User: The target is a BadM/Rrf2 family transcriptional regulator from Marinilabiliaceae.

Target sequence: MKFSKRVYYGLVFLMQLHYTWPSYKTVKELAESDGLPHKFLEGIAADLRKGGFIDVKRGSMGGYRLAKTLKEISLLDVILCLEVDWGHNEKIETREVNASDKQMIITEFLNDTSESIKKVLSEIFLDSLPQRYSGDDSIMYYI

Starting binder: SDEEIEEEMEEELAELQAALEEFLREYEANENGSIDASILAKLVAIIDMFDYKFDFAYDYFNS

Computed backbone of the complex, before any changes:
Amino acid sequence: MKFSKRVYYGLVFLMQLHYTWPSYKTVKELAESDGLPHKFLEGIAADLRKGGFIDVKRGSMGGYRLAKTLKEISLLDVILCLEVDWGHNEKIETREVNASDKQMIITEFLNDTSESIKKVLSEIFLDSLPQRYSGDDSIMYYI
Amino acid sequence: SDEEIEEEMEEELAELQAALEEFLREYEANENGSIDASILAKLVAIIDMFDYKFDFAYDYFNS
């Protein structure tokens, strides 16, 4: 379970599209505005579109725009969309035949903590994230 | 020993749960407004630490 650079850039991308809605904007236009890596954003946009977060329009006037409002998109939604590894780390197997009582307790603790983290992430929506407003203030810089 | 490792893992997970609870208190105290960057950074640090402990436990159980 990681809060990767893909997630950071995906969040920035979605928040930027909030301010350009209802217009369609290309990755190039958004990358130049935010200084974000152009080719990296293309991959992120493809995943976000498959996840139903953004619409695509083809043609010379085409690009991307939000398909949902920021208040409808949680941090967990974005993480599960962009991080394949979350699926692999989501569940610890407790199916060892000879697992000790302590191993079972630790496994339960890990699973409970994972669910608590997911619950927190599912309750934080993108409209609550730090952002700048006015002219060119559609993004927040992340660590 | 295995007992010492497992006890330490349990203690570390309890500390991580406490850190998450403290994060929730700070988040709620922020009055339903936007989350500032310092609050978000704390959540990221908790998630990164959990990921590290999860991987350690996974490798331990499969060693």
């Amino acid at each position: 379970m990681k809060f990767s650079k893909r997630v950071y850039y995906g969040l920035v991308f979605l928040m930027q599209l909030h301010y350009t809605w209802p217009s369609y904007k290309t990755v190039k236009e958004l990358a130049e505005s935010d200084g974000l890596p152009h080719k990296f954003l293309e991959g992120i946009a493809a995943d976000l579109r498959k996840g139903g977060f953004i619409d695509v329009k083809r043609g010379s006037m085409g690009g991307y725009r939000l398909a949902k409002t920021l208040k409808e998109i949680s941090l967990l939604d974005v993480i599960l969309c962009l991080e394949v590894d979350w699926g692999h780390n989501e569940k610890i197997e407790t199916r060892e035949v000879n697992a000790s009582d302590k191993q079972m307790i630790i496994t339960e603790f890990l699973n409970d903590t994972s669910e608590s983290i997911k619950k927190v992430l599912s309750e934080i929506f993108l409209d609550s994230l730090p952002q700048r407003y006015s002219g060119d203030d559609s993004i927040m810089y992340y660590i | 020993s295995d007992e010492e490792i497992e006890e330490e893992m349990e203690e570390e997970l309890a500390e991580l749960q406490a850190a998450l609870e403290e994060f929730l208190r700070e988040y709620e105290a922020n009055e339903n407004g936007s989350i500032d960057a310092s609050i978000l950074a704390k959540l990221v640090a908790i998630i990164d630490m959990f990921d590290y402990k999860f991987d350690f436990a996974y490798d331990y159980f499969n060693s």

Model: All structures here, and all verdicts on whether binding rises, falls or holds, are computed rather than measured.

User: I35->L in the binder: good idea or bad idea for binding?

Model: Neither, really. Predicted binding holds steady, so the starting design remains the baseline. This loop residue loses its contact with target I124 but keeps its hydrogen bond to target S128. That bond joins the two backbones, which may explain why the side chain can change.

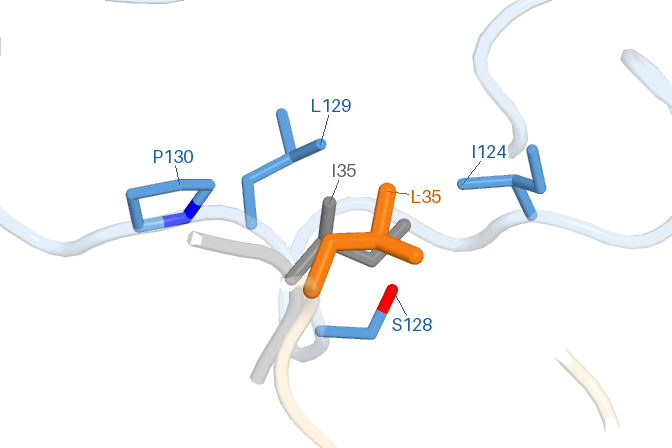
I35->L near target I124 and S128, with the old side chain gray, the new one orange and target residues blue. Each close-up shows one of several predicted models, with close polar atoms joined by dashes; the text counts only contacts that most of the models share.

User: Would D36->F + F61->L be worth keeping?

Model: No, predicted binding declines sharply. In the baseline, binder loop residue D36 only grazes target P130, while F61 in helix 2 rests against target Q103 and I106. The variant cannot be placed reliably on the target, so its contacts are unknown, and neither replacement can be blamed alone.

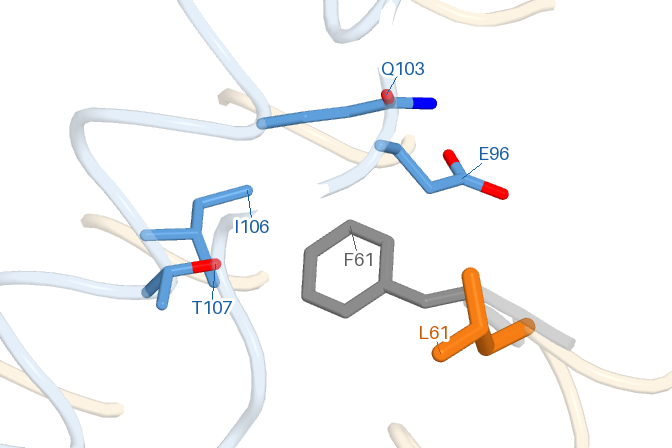
F61->L, overlaid on the baseline pose, near target Q103, I106 and T107.

User: After A37->W + F61->T, how well does the binder bind?

Model: Less well than before, by prediction. In helix 2, W37 reaches target P130, Y133 and I139, where alanine only brushed P130. T61 keeps target Q103 but loses I106. Giving up the aromatic ring may cost more than the tryptophan adds, though the pair leaves that uncertain.

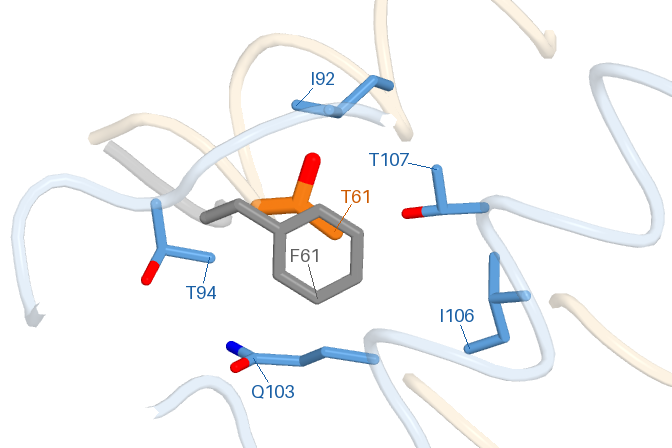
F61->T beside target I92, Q103 and I106.

User: Is A14->G a good idea or a bad one?

Model: Neither; modelled binding stays level. A14 in binder helix 1 touches target F109, and glycine makes no lasting contact. That methyl group apparently contributes little.

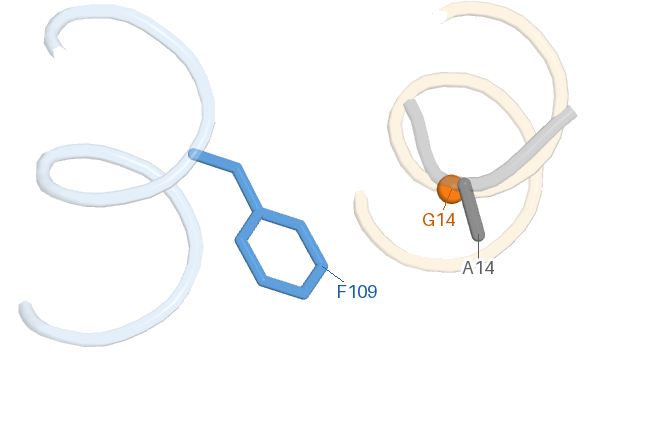
A14->G opposite target F109.

User: If A37->E were adopted, would it be worth keeping?

Model: Not especially; predicted binding barely changes. Glutamate replaces a marginal contact with target P130 by a salt bridge to target R132. The cost of drawing charged groups away from water may cancel their attraction.

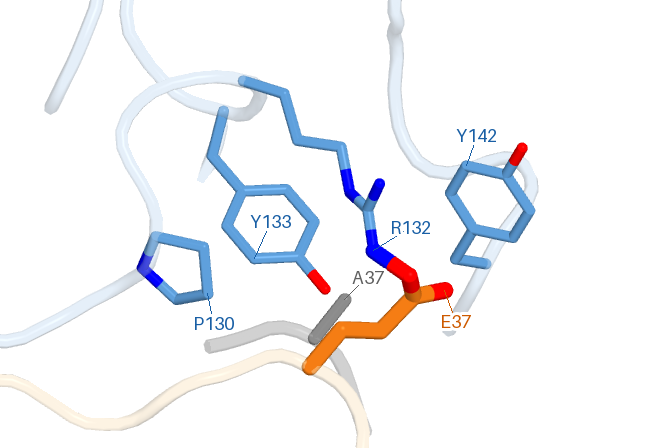
A37->E with target P130 and R132.

User: How well does the binder bind after F50->I?

Model: Far less well, the prediction says. F50 in binder helix 2 nestles among target M1, L110, T113, S114 and I117, and with isoleucine no dependable bound arrangement emerges. A shorter, branched side chain probably cannot fill the space the flat ring occupies.

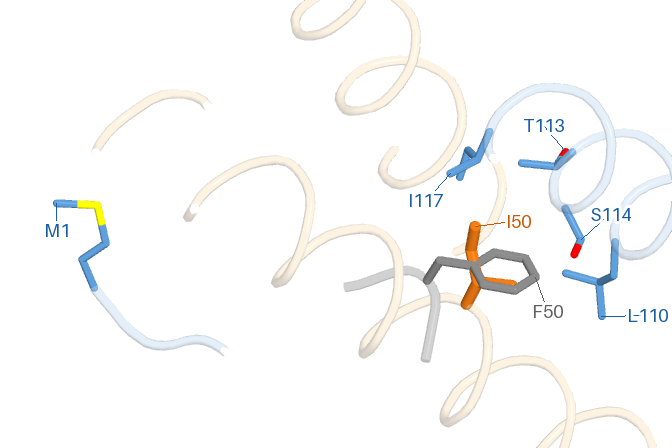
F50->I among target M1, L110, T113, S114 and I117.

User: E10->A: good or bad for binding?

Model: Neither, as computed affinity holds. Binder position 10, in helix 1, gives up a salt bridge to target K102 and a contact with target F109, while binder L40 picks up target I143. The salt bridge looks dispensable.

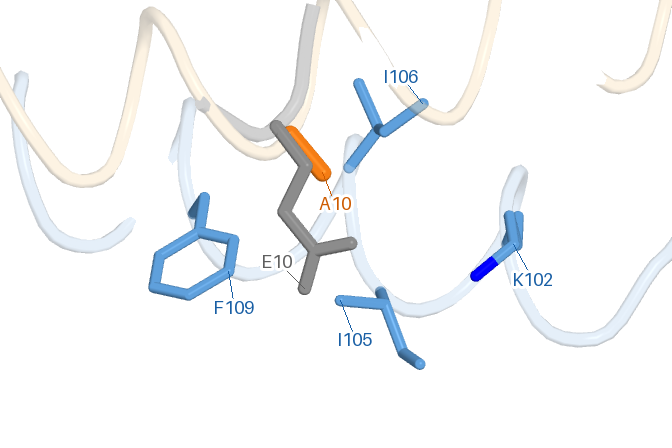
E10->A near target K102 and F109.

User: Would L20->F be worth adopting?

Model: Yes, predicted binding improves, and this variant becomes the baseline. In helix 1, F20 meets target S116 and I117, just as leucine did. Elsewhere, binder L13, Q17 and Y27 gain contacts with target I106, F109 and V120 respectively, while binder F23 and I35 lose target I124. The larger ring may cover its patch more fully and settle the helix differently.

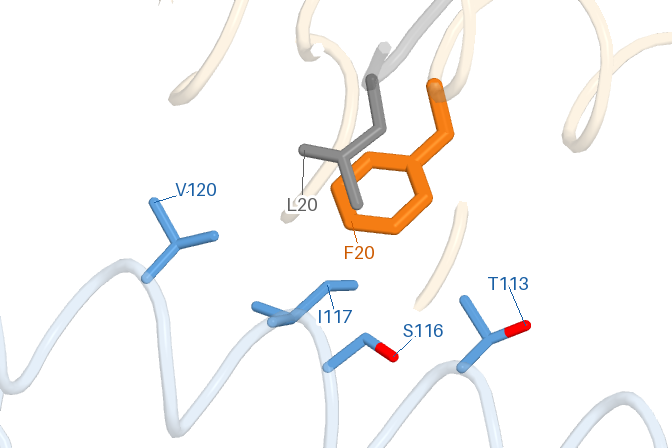
L20->F against target S116 and I117.

User: With L40->F + I46->E added, how well does it bind?

Model: It is predicted to bind much less well. Both positions are in binder helix 2, where L40 lies against target L129 and P130, and I46 skims target I117. The variant has no trustworthy placement. Crowding by the ring or a charge near a hydrophobic surface could be responsible, but the two cannot be separated.

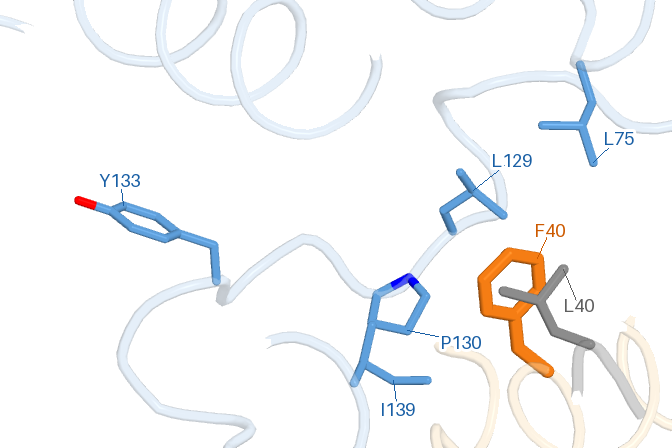
L40->F near target L129, P130 and Y133.

User: Is L13->M + F23->I a good move or a bad one?

Model: A bad one; modelled binding drops steeply. In helix 1, M13 retains target F109 and L110 but loses I106, and I23 no longer reaches target V120. Binder Y27 also loses target V120 and E123. New contacts, including binder L24 with target V120, apparently fail to offset the thinner packing. Either replacement could be the main cause.

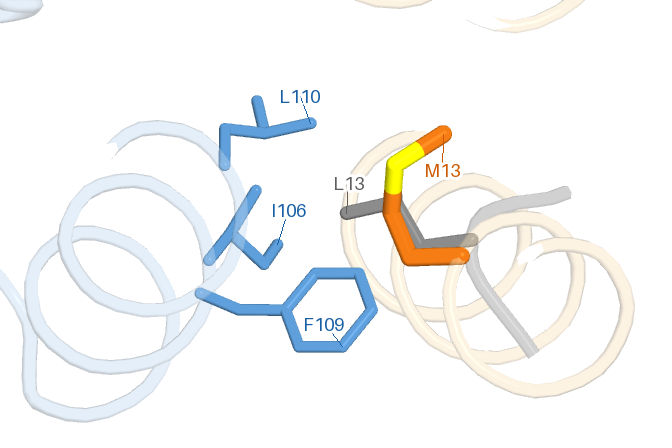
L13->M beside target I106, F109 and L110.

User: Would A37->P earn its place?

Model: Not especially; expected binding hardly moves. Proline sits more closely against target P130 than alanine did, and binder I35 regains target I124, while binder Y58 loses its hydrogen bond to target E90. These small shifts seem to balance.

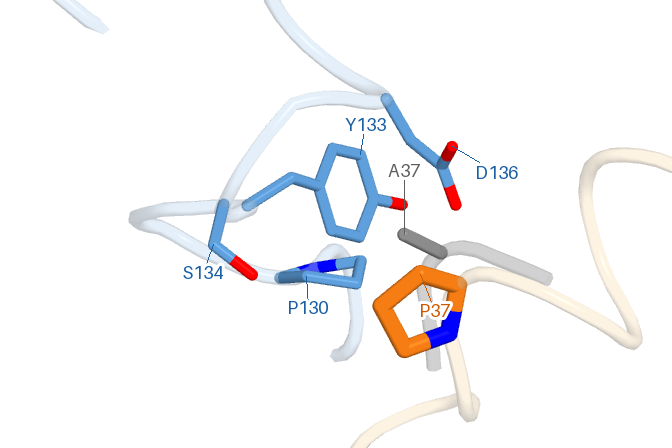
A37->P next to target P130 and Y133.

User: After E10->W + F54->H, how does binding look?

Model: About as before, in the model. W10 trades the salt bridge with target K102 for nonpolar contact with target I105, and keeps I106. In helix 2, H54 retains target I92, loses L110 and hydrogen-bonds to the backbone of target E90. Both replacements may be neutral, or their effects may cancel.

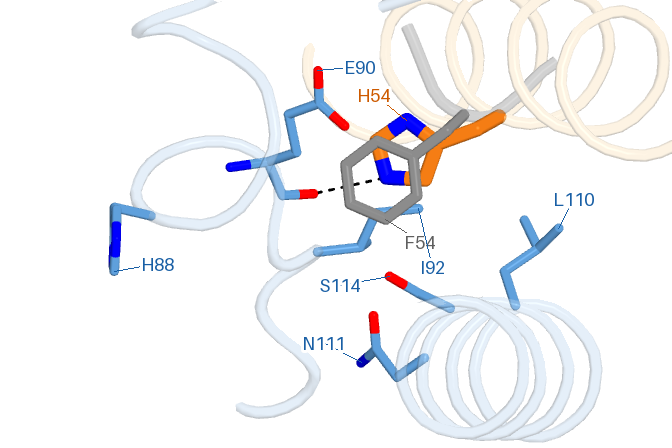
F54->H near target E90, I92 and L110.

User: F54->M: good idea or bad?

Model: Neither, with predicted binding steady. Methionine touches target I92 and L110 as phenylalanine did, although binder Y27 and Y58 lose hydrogen bonds to the target. A flexible nonpolar chain seems an adequate substitute for this ring.

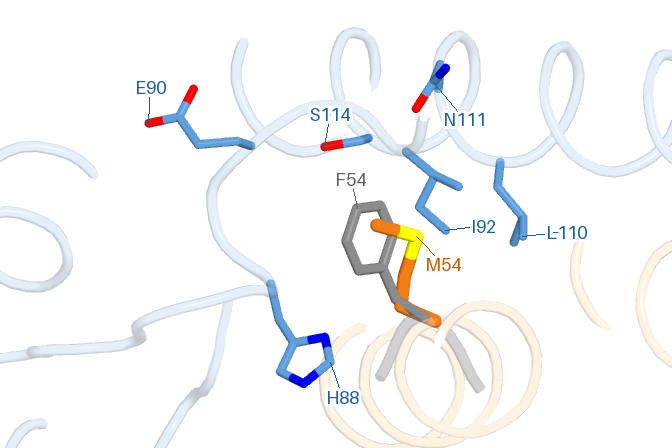
F54->M with target I92 and L110.

User: Is L24->A worth keeping for binding?

Model: No, computed binding declines. L24 in binder helix 1 only brushes target V120, and alanine has no stable contact, so the direct loss explains little. The effect may be indirect: nearby binder Y27 loses target V120, and its hydrogen bond to target E123 moves to that residue's backbone. Leucine may help position its neighbours.

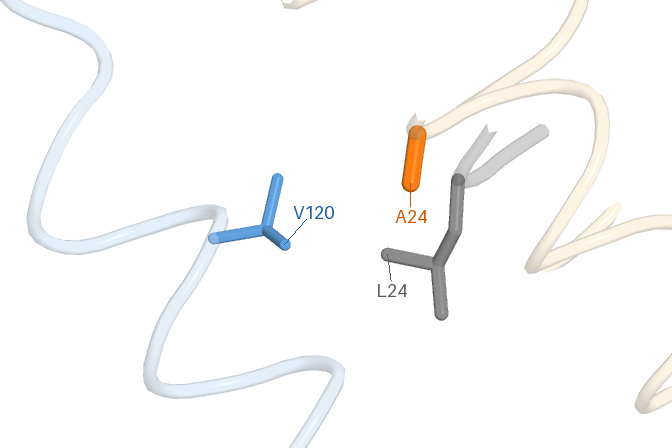
L24->A opposite target V120.

User: How well does it bind with F23->Y + F61->Y?

Model: Much less well than the baseline, by prediction. Y23 only skims target V120 and I124, whereas F23 rested on V120. Y61 keeps target I92 and Q103 but loses T94, I106 and T107. Each replacement adds just a hydroxyl, which at least one site seems to accommodate poorly.

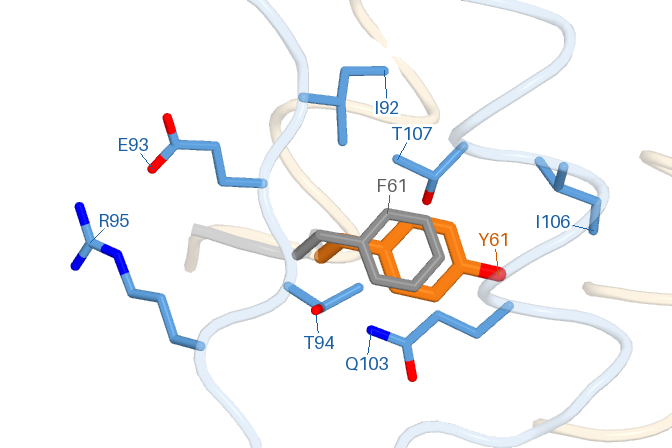
F61->Y among target I92, T94, Q103, I106 and T107.

User: Is Y27->L good or bad for binding?

Model: Neither; predicted affinity is about the same. Y27 in binder helix 1 touches target V120 and I124 and hydrogen-bonds to target E123, while leucine scarcely reaches V120. The contacts don't explain this tolerance, which also cautions against blaming earlier declines on lost Y27 contacts alone.

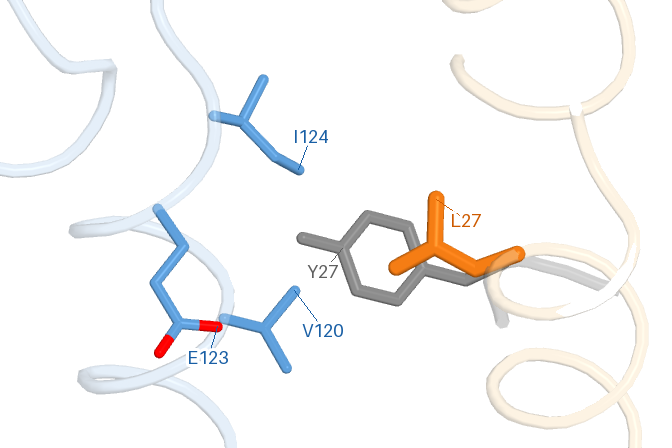
Y27->L near target V120, E123 and I124.

User: If E10->L + F50->Y were adopted, would the pair be worth keeping?

Model: Yes, modelled binding improves, and both join F20 in the baseline. L10 drops the salt bridge but lies against target K102, I105 and I106. Y50 keeps all of phenylalanine's target neighbours and adds a hydrogen bond to the backbone of target L110. Preserving the ring while giving its hydroxyl a partner is a plausible benefit, as is the leucine's nonpolar contact, but neither replacement is tested alone.

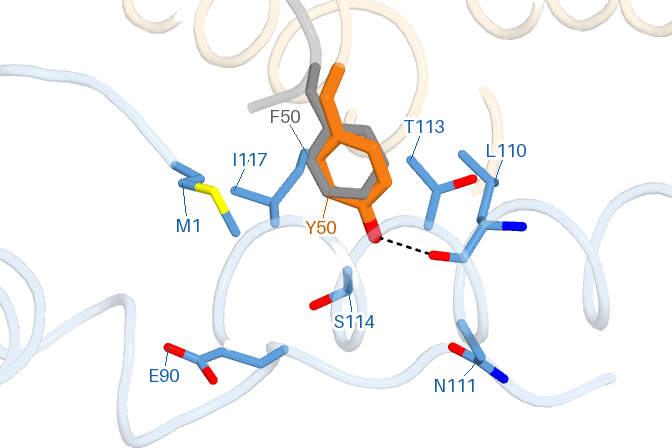
F50->Y among target M1, L110, T113, S114 and I117.

User: After A37->P on this baseline, how well does it bind?

Model: About as well as before, by prediction, so alanine stays. Both side chains contact target P130, and proline finds no additional partner.

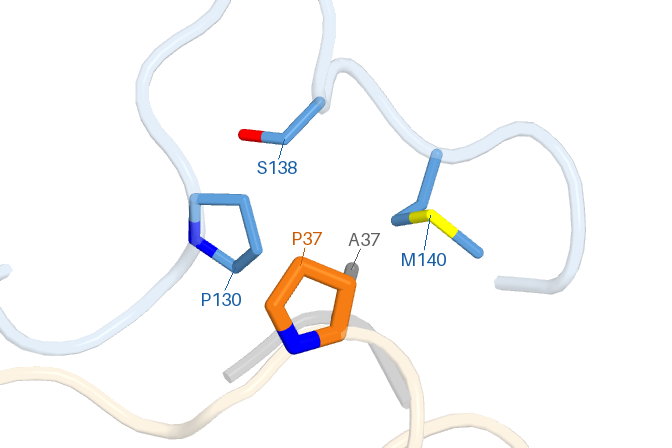
A37->P near target P130, S138 and M140.

User: Which design comes out best overall?

Model: The one carrying E10->L + L20->F + F50->Y, which is predicted to bind better than the starting design and has a confidently modelled interface.

Final binder: SDEEIEEEMLEELAELQAAFEEFLREYEANENGSIDASILAKLVAIIDMYDYKFDFAYDYFNS

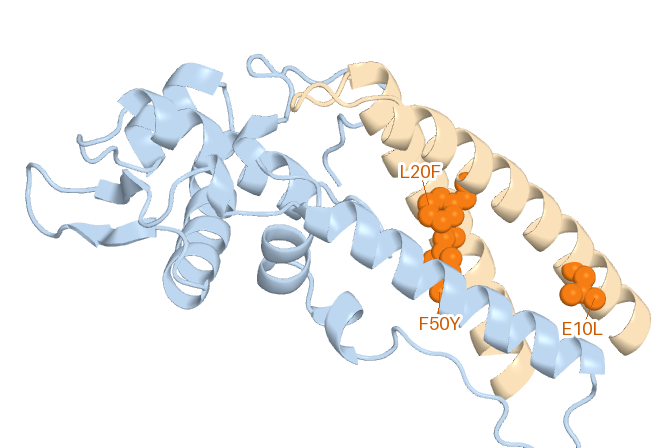
The whole final complex, with the target pale blue, the binder pale orange and side chains that differ from the start as orange spheres.

User: What does this target want from a binder?

Model: The predictions favor a largely hydrophobic face along the target helix bearing I106, F109, L110, I117 and V120. They favor an aromatic ring at binder position 50, where tyrosine can also bond to the target backbone, and phenylalanine over leucine at position 20. Leucine suits position 10 alongside Y50, and no charge seems needed there. Binder I47 and D51 engage the target's N-terminus, though their importance is untested.

They also favor keeping binder L24, despite its minimal contact, and the nonpolar L13, F23, L40, I46 and F61, although evidence for that group comes only from paired replacements. Binder positions 14, 27, 35, 37 and 54 tolerate some change without predicted gain, even when a salt bridge is added. The things to avoid are swapping the ring at 50 for a branched side chain, shrinking residue 24, and, more tentatively, putting smaller or more polar side chains at 23 and 61.